A nanobody against a phage-related protein

The starting design was a nanobody that sat against a largely helical surface of a phage-related protein from the Terrabacteria group, touching it with all three CDR loops. Every structure and outcome described here was computed, and none was measured.

Target sequence: MRWTVLLSDEVRTWYVGLSPSGKAATDRIIERLATYGYMLRMPHSKPLGDGLHELRFVAEDVSRRITYVLDREHQAVTLTTFRKQRLNERAEILRARRAQSAHEKARAADKHEAMKKGRKKP

Starting nanobody: EVQLVESGGGVVQPGGSLRLSCAASGFTLEYYNMAWYRQAAGIERELIASIAASGWIKYVDSVKGRFTISRDNSENTMYLQMNSLRAEDTGLYYCARHAHYSPTALYWGQGTLVTVSS

Numbering runs sequentially along each chain, with no antibody scheme. In CDR1, Tyr31 and Tyr32 lay along the target helix carrying Ala102, Lys105, Ala106 and Asp110. In CDR2, Ser54 rested on the target's Ala99, while Trp56 covered Asp9, Glu10 and Thr13 on another target helix. From CDR3, Arg97 formed salt bridges with the target's Asp110 and Glu113, Tyr101 lay against its Leu6, Val77 and His103, and Tyr107 hydrogen-bonded to its Lys117. All mutations were in the nanobody, each pair made on the best design so far and compared with it.

Round 1 changed Trp56 to Phe and His100 to Tyr, and predicted affinity was much lower. The tryptophan had spanned the target's Asp9, Glu10 and Thr13, whereas the histidine only grazed its Ala106 and Asp110. The variant could not be placed reliably, so there were no new contacts to interpret.

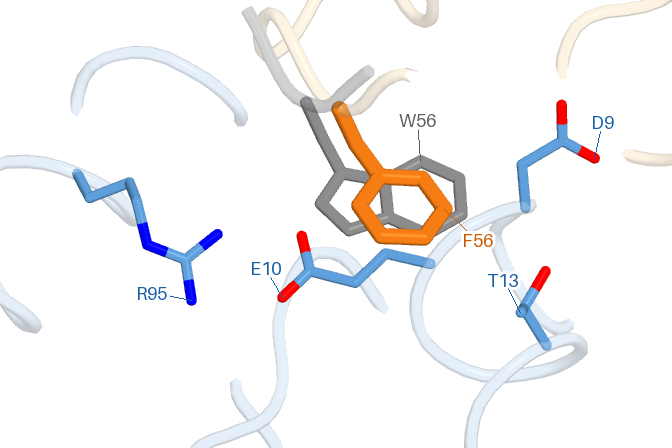
Trp56 to Phe beside the target's Asp9, Glu10, Thr13 and Arg95, with the old side chain gray, the new one orange and target residues blue. In every panel, a dashed line is a polar contact in that particular model; the text counts only contacts that most of the models share.

Round 2, Tyr31 to Asp with Ser102 to Asn, ranked about the same. The aspartate traded the ring's packing on the target's Ala102 and Ala106 for a salt bridge to its Lys105, and the asparagine found no lasting partner. Polar contacts elsewhere were both gained and lost, so the changes may have cancelled out.

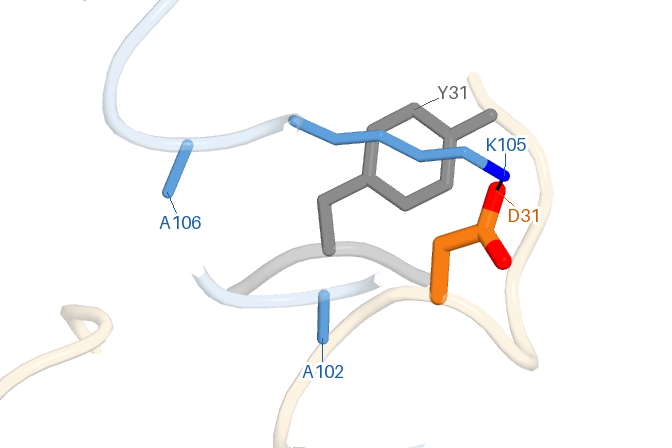
Tyr31 to Asp, with the target's Ala102, Lys105 and Ala106.

In round 3, Tyr31 to Leu and Ser102 to Thr left predicted affinity essentially unchanged. Leucine kept only the contact with the target's Lys105, and threonine brushed its Arg12. Position 31 apparently did not need an aromatic ring. The starting design remained the best so far.

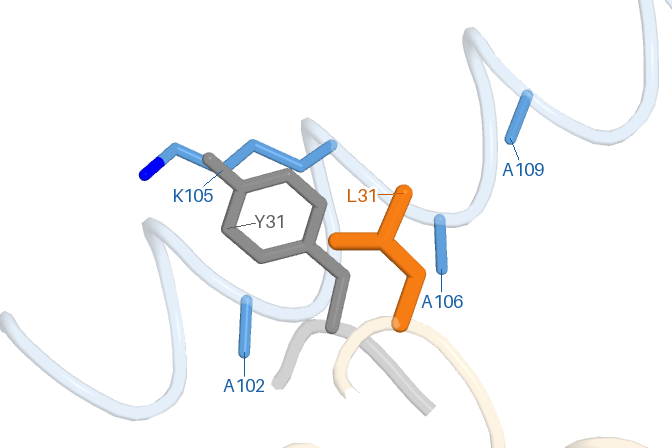
Tyr31 to Leu, with the target's Ala102, Lys105, Ala106 and Ala109.

Round 4 introduced Asn33 to Met and Leu106 to Ala, and the design ranked higher. Methionine lay against the target's Asp9, which asparagine had scarcely reached, while nanobody position 106 had no steady contact before or after. Ser54 also gained a backbone hydrogen bond to the target's Arg98, and Tyr101 extended onto its Leu7 and Ser8. Neither mutation could be credited alone, and both were carried forward.

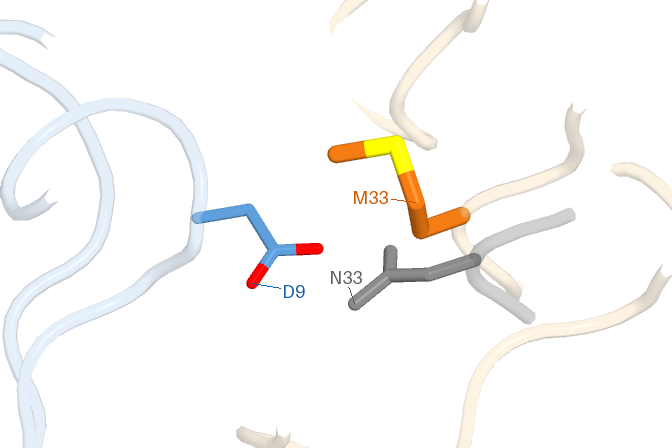
Asn33 to Met beside the target's Asp9.

Phe27 to Lys and Trp56 to Gly, in round 5, were predicted to diminish binding greatly. Glycine, having no side chain, gave up all of the indole's packing on the target's Asp9, Glu10 and Thr13. The lysine made no salt bridge to the target's Glu113, which phenylalanine had lightly touched.

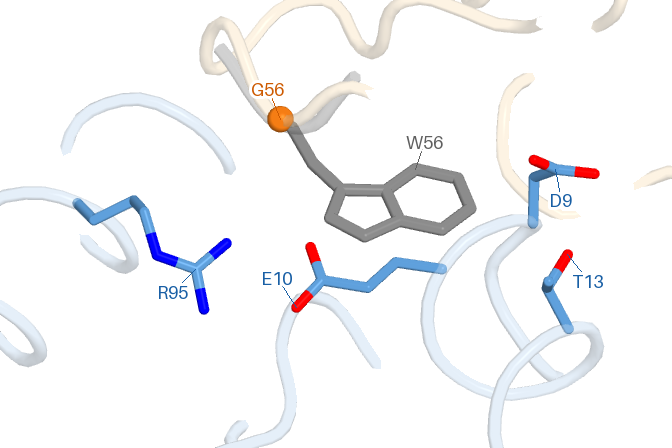
Trp56 to Gly, with the target's Asp9, Glu10, Thr13 and Arg95.

Round 6 paired Trp56 to Leu with Pro103 to Asp and ranked far lower. It replaced the broad indole with a smaller, branched group and removed a CDR3 proline that had skimmed the target's Arg12. No dependable bound arrangement emerged to show which mattered more.

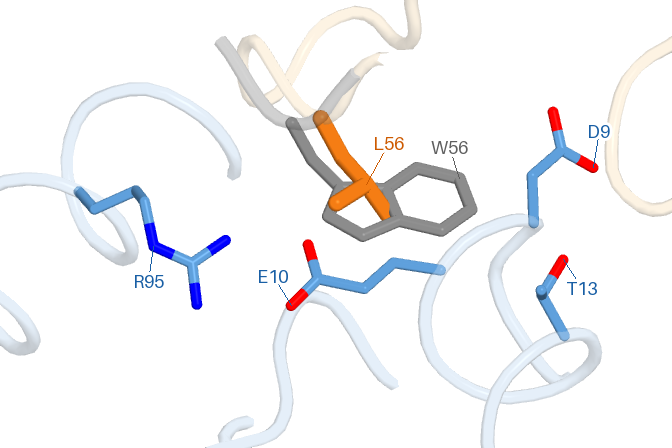
Trp56 to Leu, with the target's Asp9, Glu10, Thr13 and Arg95.

With Trp56 to Leu and Lys58 to Leu in round 7, predicted affinity was again much lower. Lys58 had sat near the target's Arg12, so removing its charge might have eased a repulsion, but the complex could not be modelled with confidence. The leucine at 56, shared with round 6, was the natural suspect.

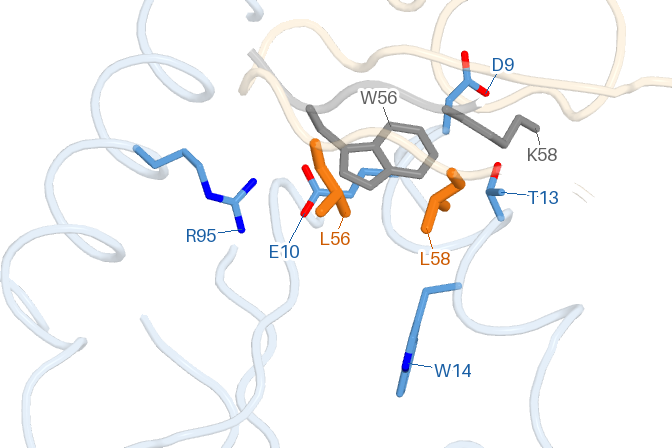
Trp56 to Leu and Lys58 to Leu, with the target's Asp9, Glu10, Thr13 and Trp14.

Round 8 made Tyr32 to Phe and Trp56 to His, and the variant ranked far lower. Tyr32 had hydrogen-bonded to the target's Asp110 and the backbone of its Ala106. Phenylalanine lacks the hydroxyl for this, and histidine offers less surface than tryptophan. Either could have hurt, though the pose was too uncertain to tell.

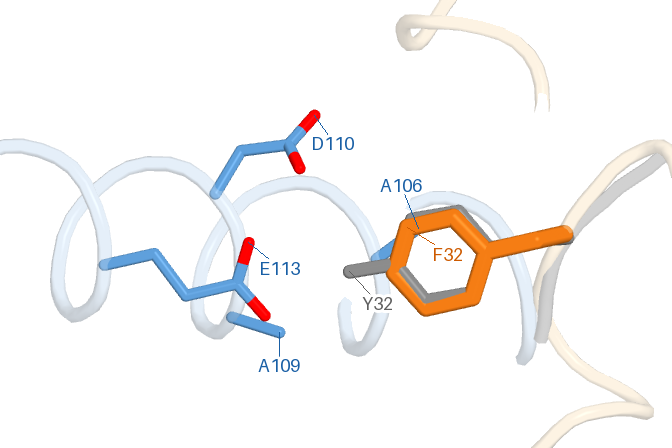
Tyr32 to Phe, with the target's Ala106, Ala109, Asp110 and Glu113.

In round 9, Met33 to Tyr and Ser102 to His gave lower predicted affinity. Tyrosine still lay on the target's Asp9, and histidine only grazed its Asp9 and Arg12. The nanobody's Trp56, however, lost its own contact with that aspartate, suggesting that the new ring crowded it.

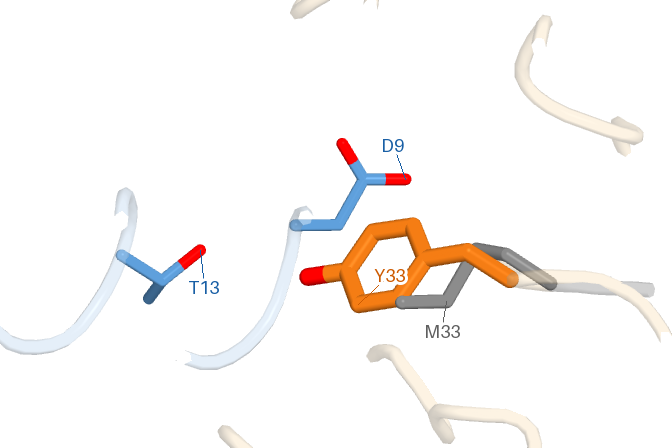
Met33 to Tyr beside the target's Asp9 and Thr13.

Round 10, Tyr31 to Asn with Tyr32 to Trp, was predicted to diminish binding sharply. Asn31 touched only the target's Ala106. Trp32 lost the tyrosine's hydrogen bonds, and Arg97 lost its salt bridges to the target's Asp110 and Glu113. Since position 31 had tolerated smaller residues, the bulky indole at 32 was the likelier cause.

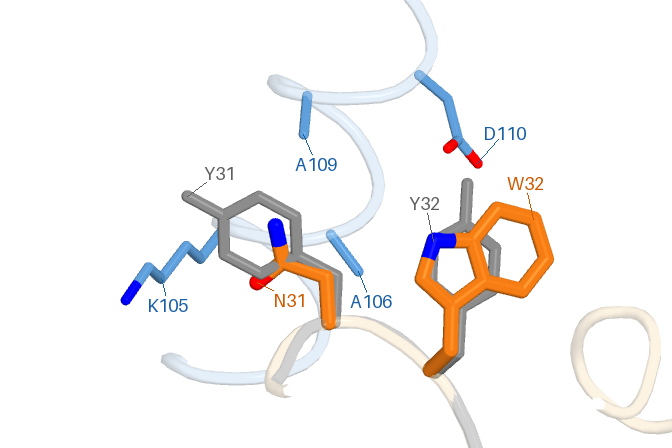
Tyr31 to Asn and Tyr32 to Trp, with the old binder laid onto the new pose, by the target's Lys105, Ala106, Ala109 and Asp110.

Met33 to Thr and Trp56 to Phe ranked lower in round 11. Threonine added a hydrogen bond to the target's Asp9, and phenylalanine reached the same residues as tryptophan had, presumably over a smaller area. Elsewhere, Arg97 lost its salt bridge to the target's Asp110, and His100 moved its hydrogen bond from the target's His103 to that aspartate.

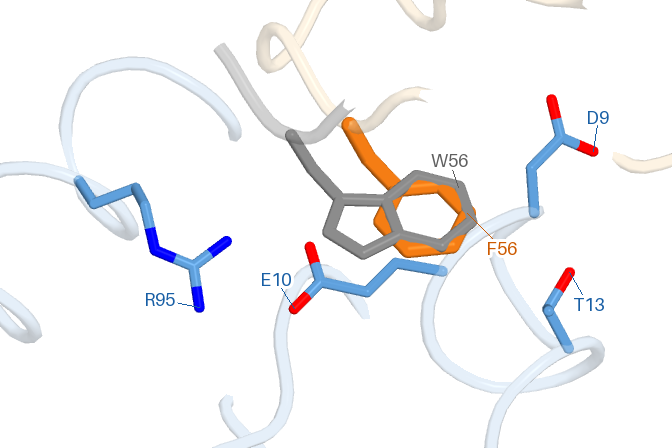
Trp56 to Phe, with the target's Asp9, Glu10, Thr13 and Arg95.

Round 12 tried Met33 to Lys and Ala53 to Phe, and predicted affinity was much lower. Lysine formed a salt bridge with the target's Asp9, and phenylalanine pressed against its Leu79, Ala99 and Ala102, while Ser54 lost its backbone hydrogen bond to the target's Arg98. These contacts hardly explained so large a drop, though crowding of CDR2 or the cost of burying a charge might have contributed.

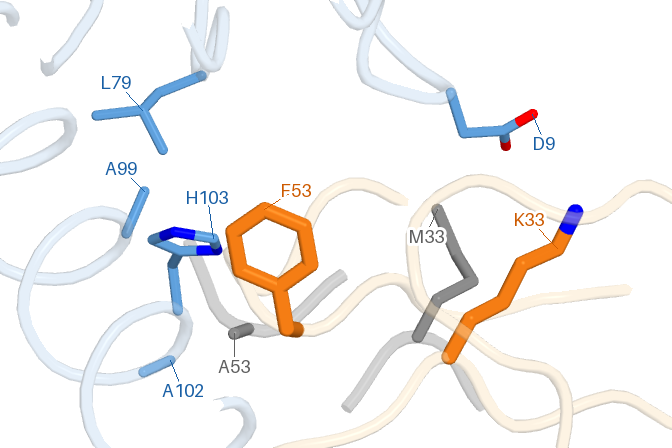
Ala53 to Phe and Met33 to Lys, with the target's Asp9, Leu79, Ala99, Ala102 and His103.

In round 13, Ala53 to Pro and His100 to Ala were predicted to boost binding. Proline settled onto the target's Ala102, which the old alanine had hardly reached, and may also have stiffened CDR2. Ala100 gave up the histidine's packing and hydrogen bond with the target's His103, so those contacts seemed dispensable, at least alongside the proline. Both mutations joined the best design so far.

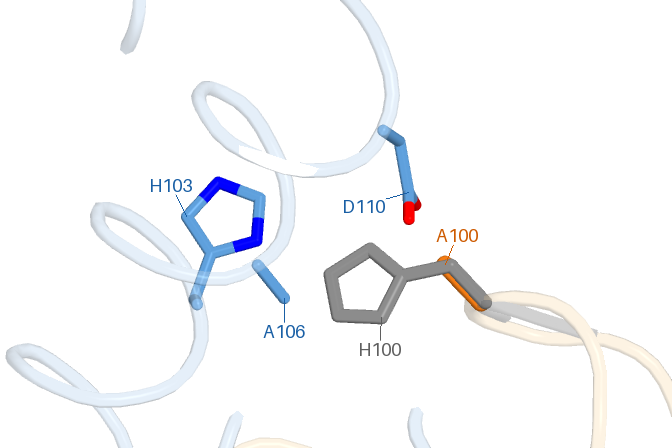
His100 to Ala, with the target's His103, Ala106 and Asp110.

Round 14 combined Ser50 to Lys with Trp56 to Phe and ranked lower. Unlike serine, the lysine reached the target's Asp9 and formed a salt bridge, but phenylalanine covered only its Glu10 and Thr13. The added charge pair apparently could not make up for the smaller ring.

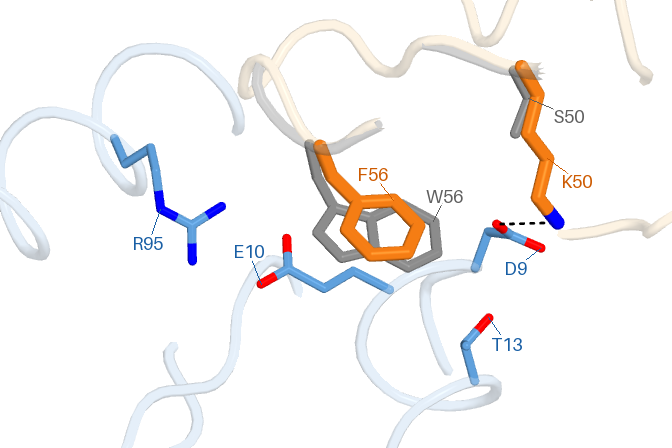
Trp56 to Phe and Ser50 to Lys, with the target's Asp9, Glu10, Thr13 and Arg95.

After Phe27 to Tyr and Trp56 to Lys in round 15, predicted affinity was far lower. Phe27 had been a marginal contact, which pointed to position 56. Lysine might seem suited to the target's acidic Asp9 and Glu10, but it has no flat face to lay over them, and no convincing pose was found.

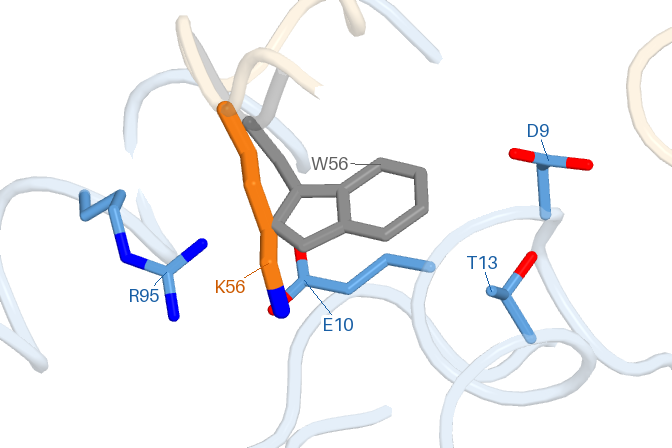
Trp56 to Lys, with the target's Asp9, Glu10, Thr13 and Arg95.

Round 16, Trp56 to Phe with His98 to Tyr, ranked far lower. Phenylalanine again missed the target's Asp9, and Ser54 exchanged its backbone hydrogen bond to the target's Arg98 for a hydrogen bond to its Glu10. Nanobody position 98 had no steady target contact in either form, so any harm there was probably indirect.

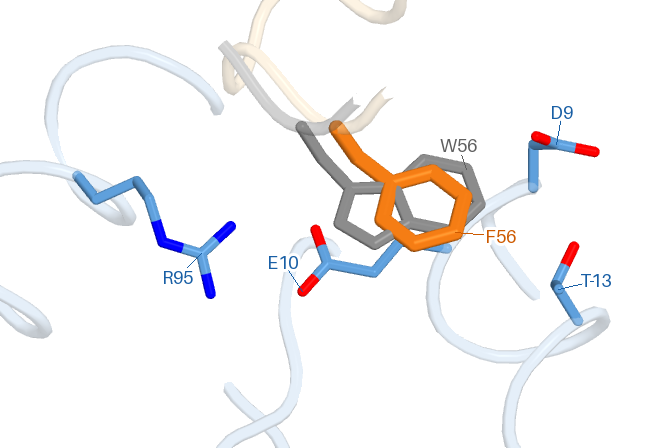
Trp56 to Phe near the target's Asp9, Glu10, Thr13 and Arg95.

Tyr31 to Asp and Trp56 to Asp, in round 17, were predicted to diminish binding severely. The model gave no reliable placement, but Asp31 had been tolerated in round 2. More plausibly, Asp56 both removed the packing and put a negative charge opposite the target's Asp9 and Glu10.

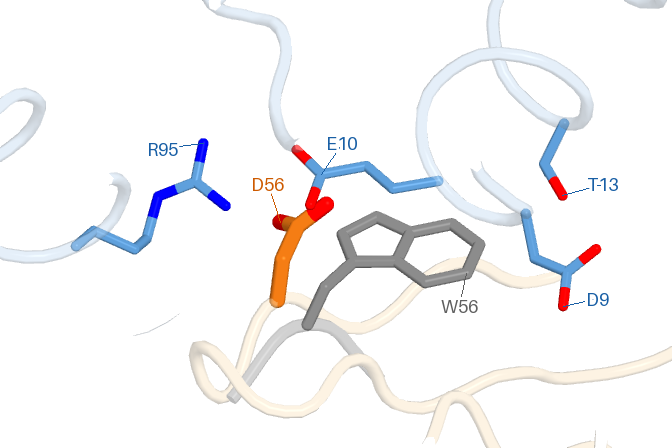
Trp56 to Asp, with the target's Asp9, Glu10, Thr13 and Arg95.

Round 18 changed Tyr31 to Asn and Met33 to Asn, and predicted affinity was higher. Asn31 stayed against the target's Ala102 and Lys105 but let go of its Ala106, while the restored Asn33 only brushed its Asp9. This lighter packing did not explain the gain. The result did suggest that methionine was unnecessary and that Trp32 had been the problem in round 10. Both mutations were kept.

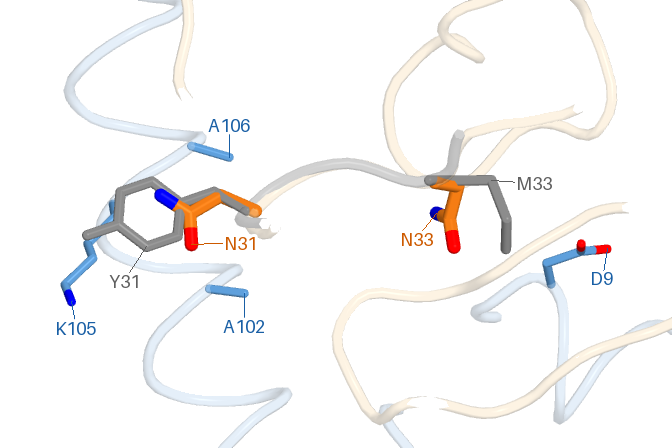
Tyr31 to Asn and Met33 to Asn, with the target's Asp9, Ala102, Lys105 and Ala106.

In round 19, Tyr32 to Arg and Arg97 to Ala ranked lower. Arg32 lay on the target's Ala106 and took over the salt bridge to its Asp110, but Ala97 made no lasting contact, and the bridge to the target's Glu113 was gone. One arginine apparently could not do the work of the tyrosine and arginine together.

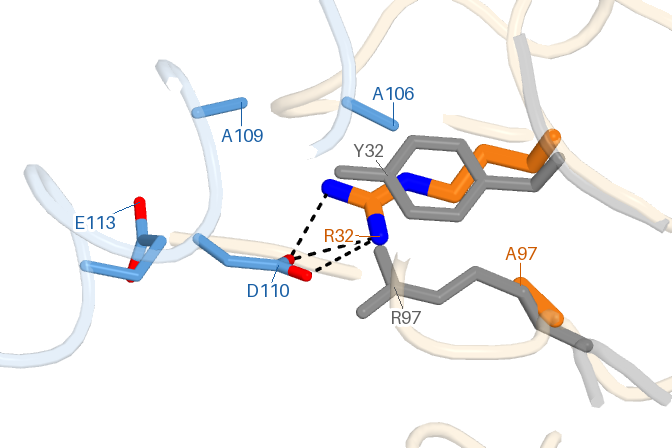
Tyr32 to Arg and Arg97 to Ala, with the target's Ala106, Ala109, Asp110 and Glu113.

The best design overall came from round 18. It ranked far higher than the start, had a confidently predicted interface, and differed by Tyr31 to Asn, Ala53 to Pro, His100 to Ala and Leu106 to Ala.

Final nanobody: EVQLVESGGGVVQPGGSLRLSCAASGFTLENYNMAWYRQAAGIERELIASIAPSGWIKYVDSVKGRFTISRDNSENTMYLQMNSLRAEDTGLYYCARHAAYSPTAAYWGQGTLVTVSS

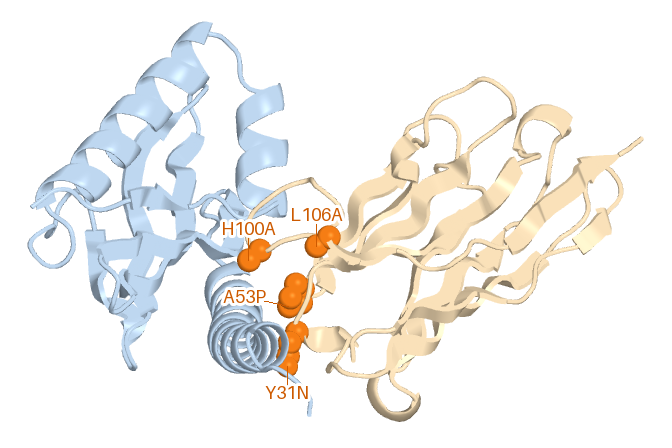
The final complex, with the target pale blue, the nanobody pale orange and side chains that differ from the start as orange spheres.

For this target, the predictions favored above all a tryptophan at binder position 56, laid across the target's Asp9, Glu10 and Thr13. It was never mutated alone, but every variant lacking it ranked lower, whether the replacement was aromatic, aliphatic, charged or glycine. They also favored the hydroxyl-bearing ring of Tyr32 and the positive charge of Arg97, facing the target's Asp110 and Glu113. The binder's Ser54, Lys58, Tyr101 and Pro103 completed the interface, although Ser54 and Tyr101 were never varied.

Around these anchors, the preferred design had compact side chains: proline at 53 against the target's Ala102, asparagine at 33 and at the tolerant position 31, and alanine at 100 and 106. The paired mutations argued against more bulk at 32, 33 or 53, and against trusting a new salt bridge to the target's Asp9 to replace the tryptophan's packing.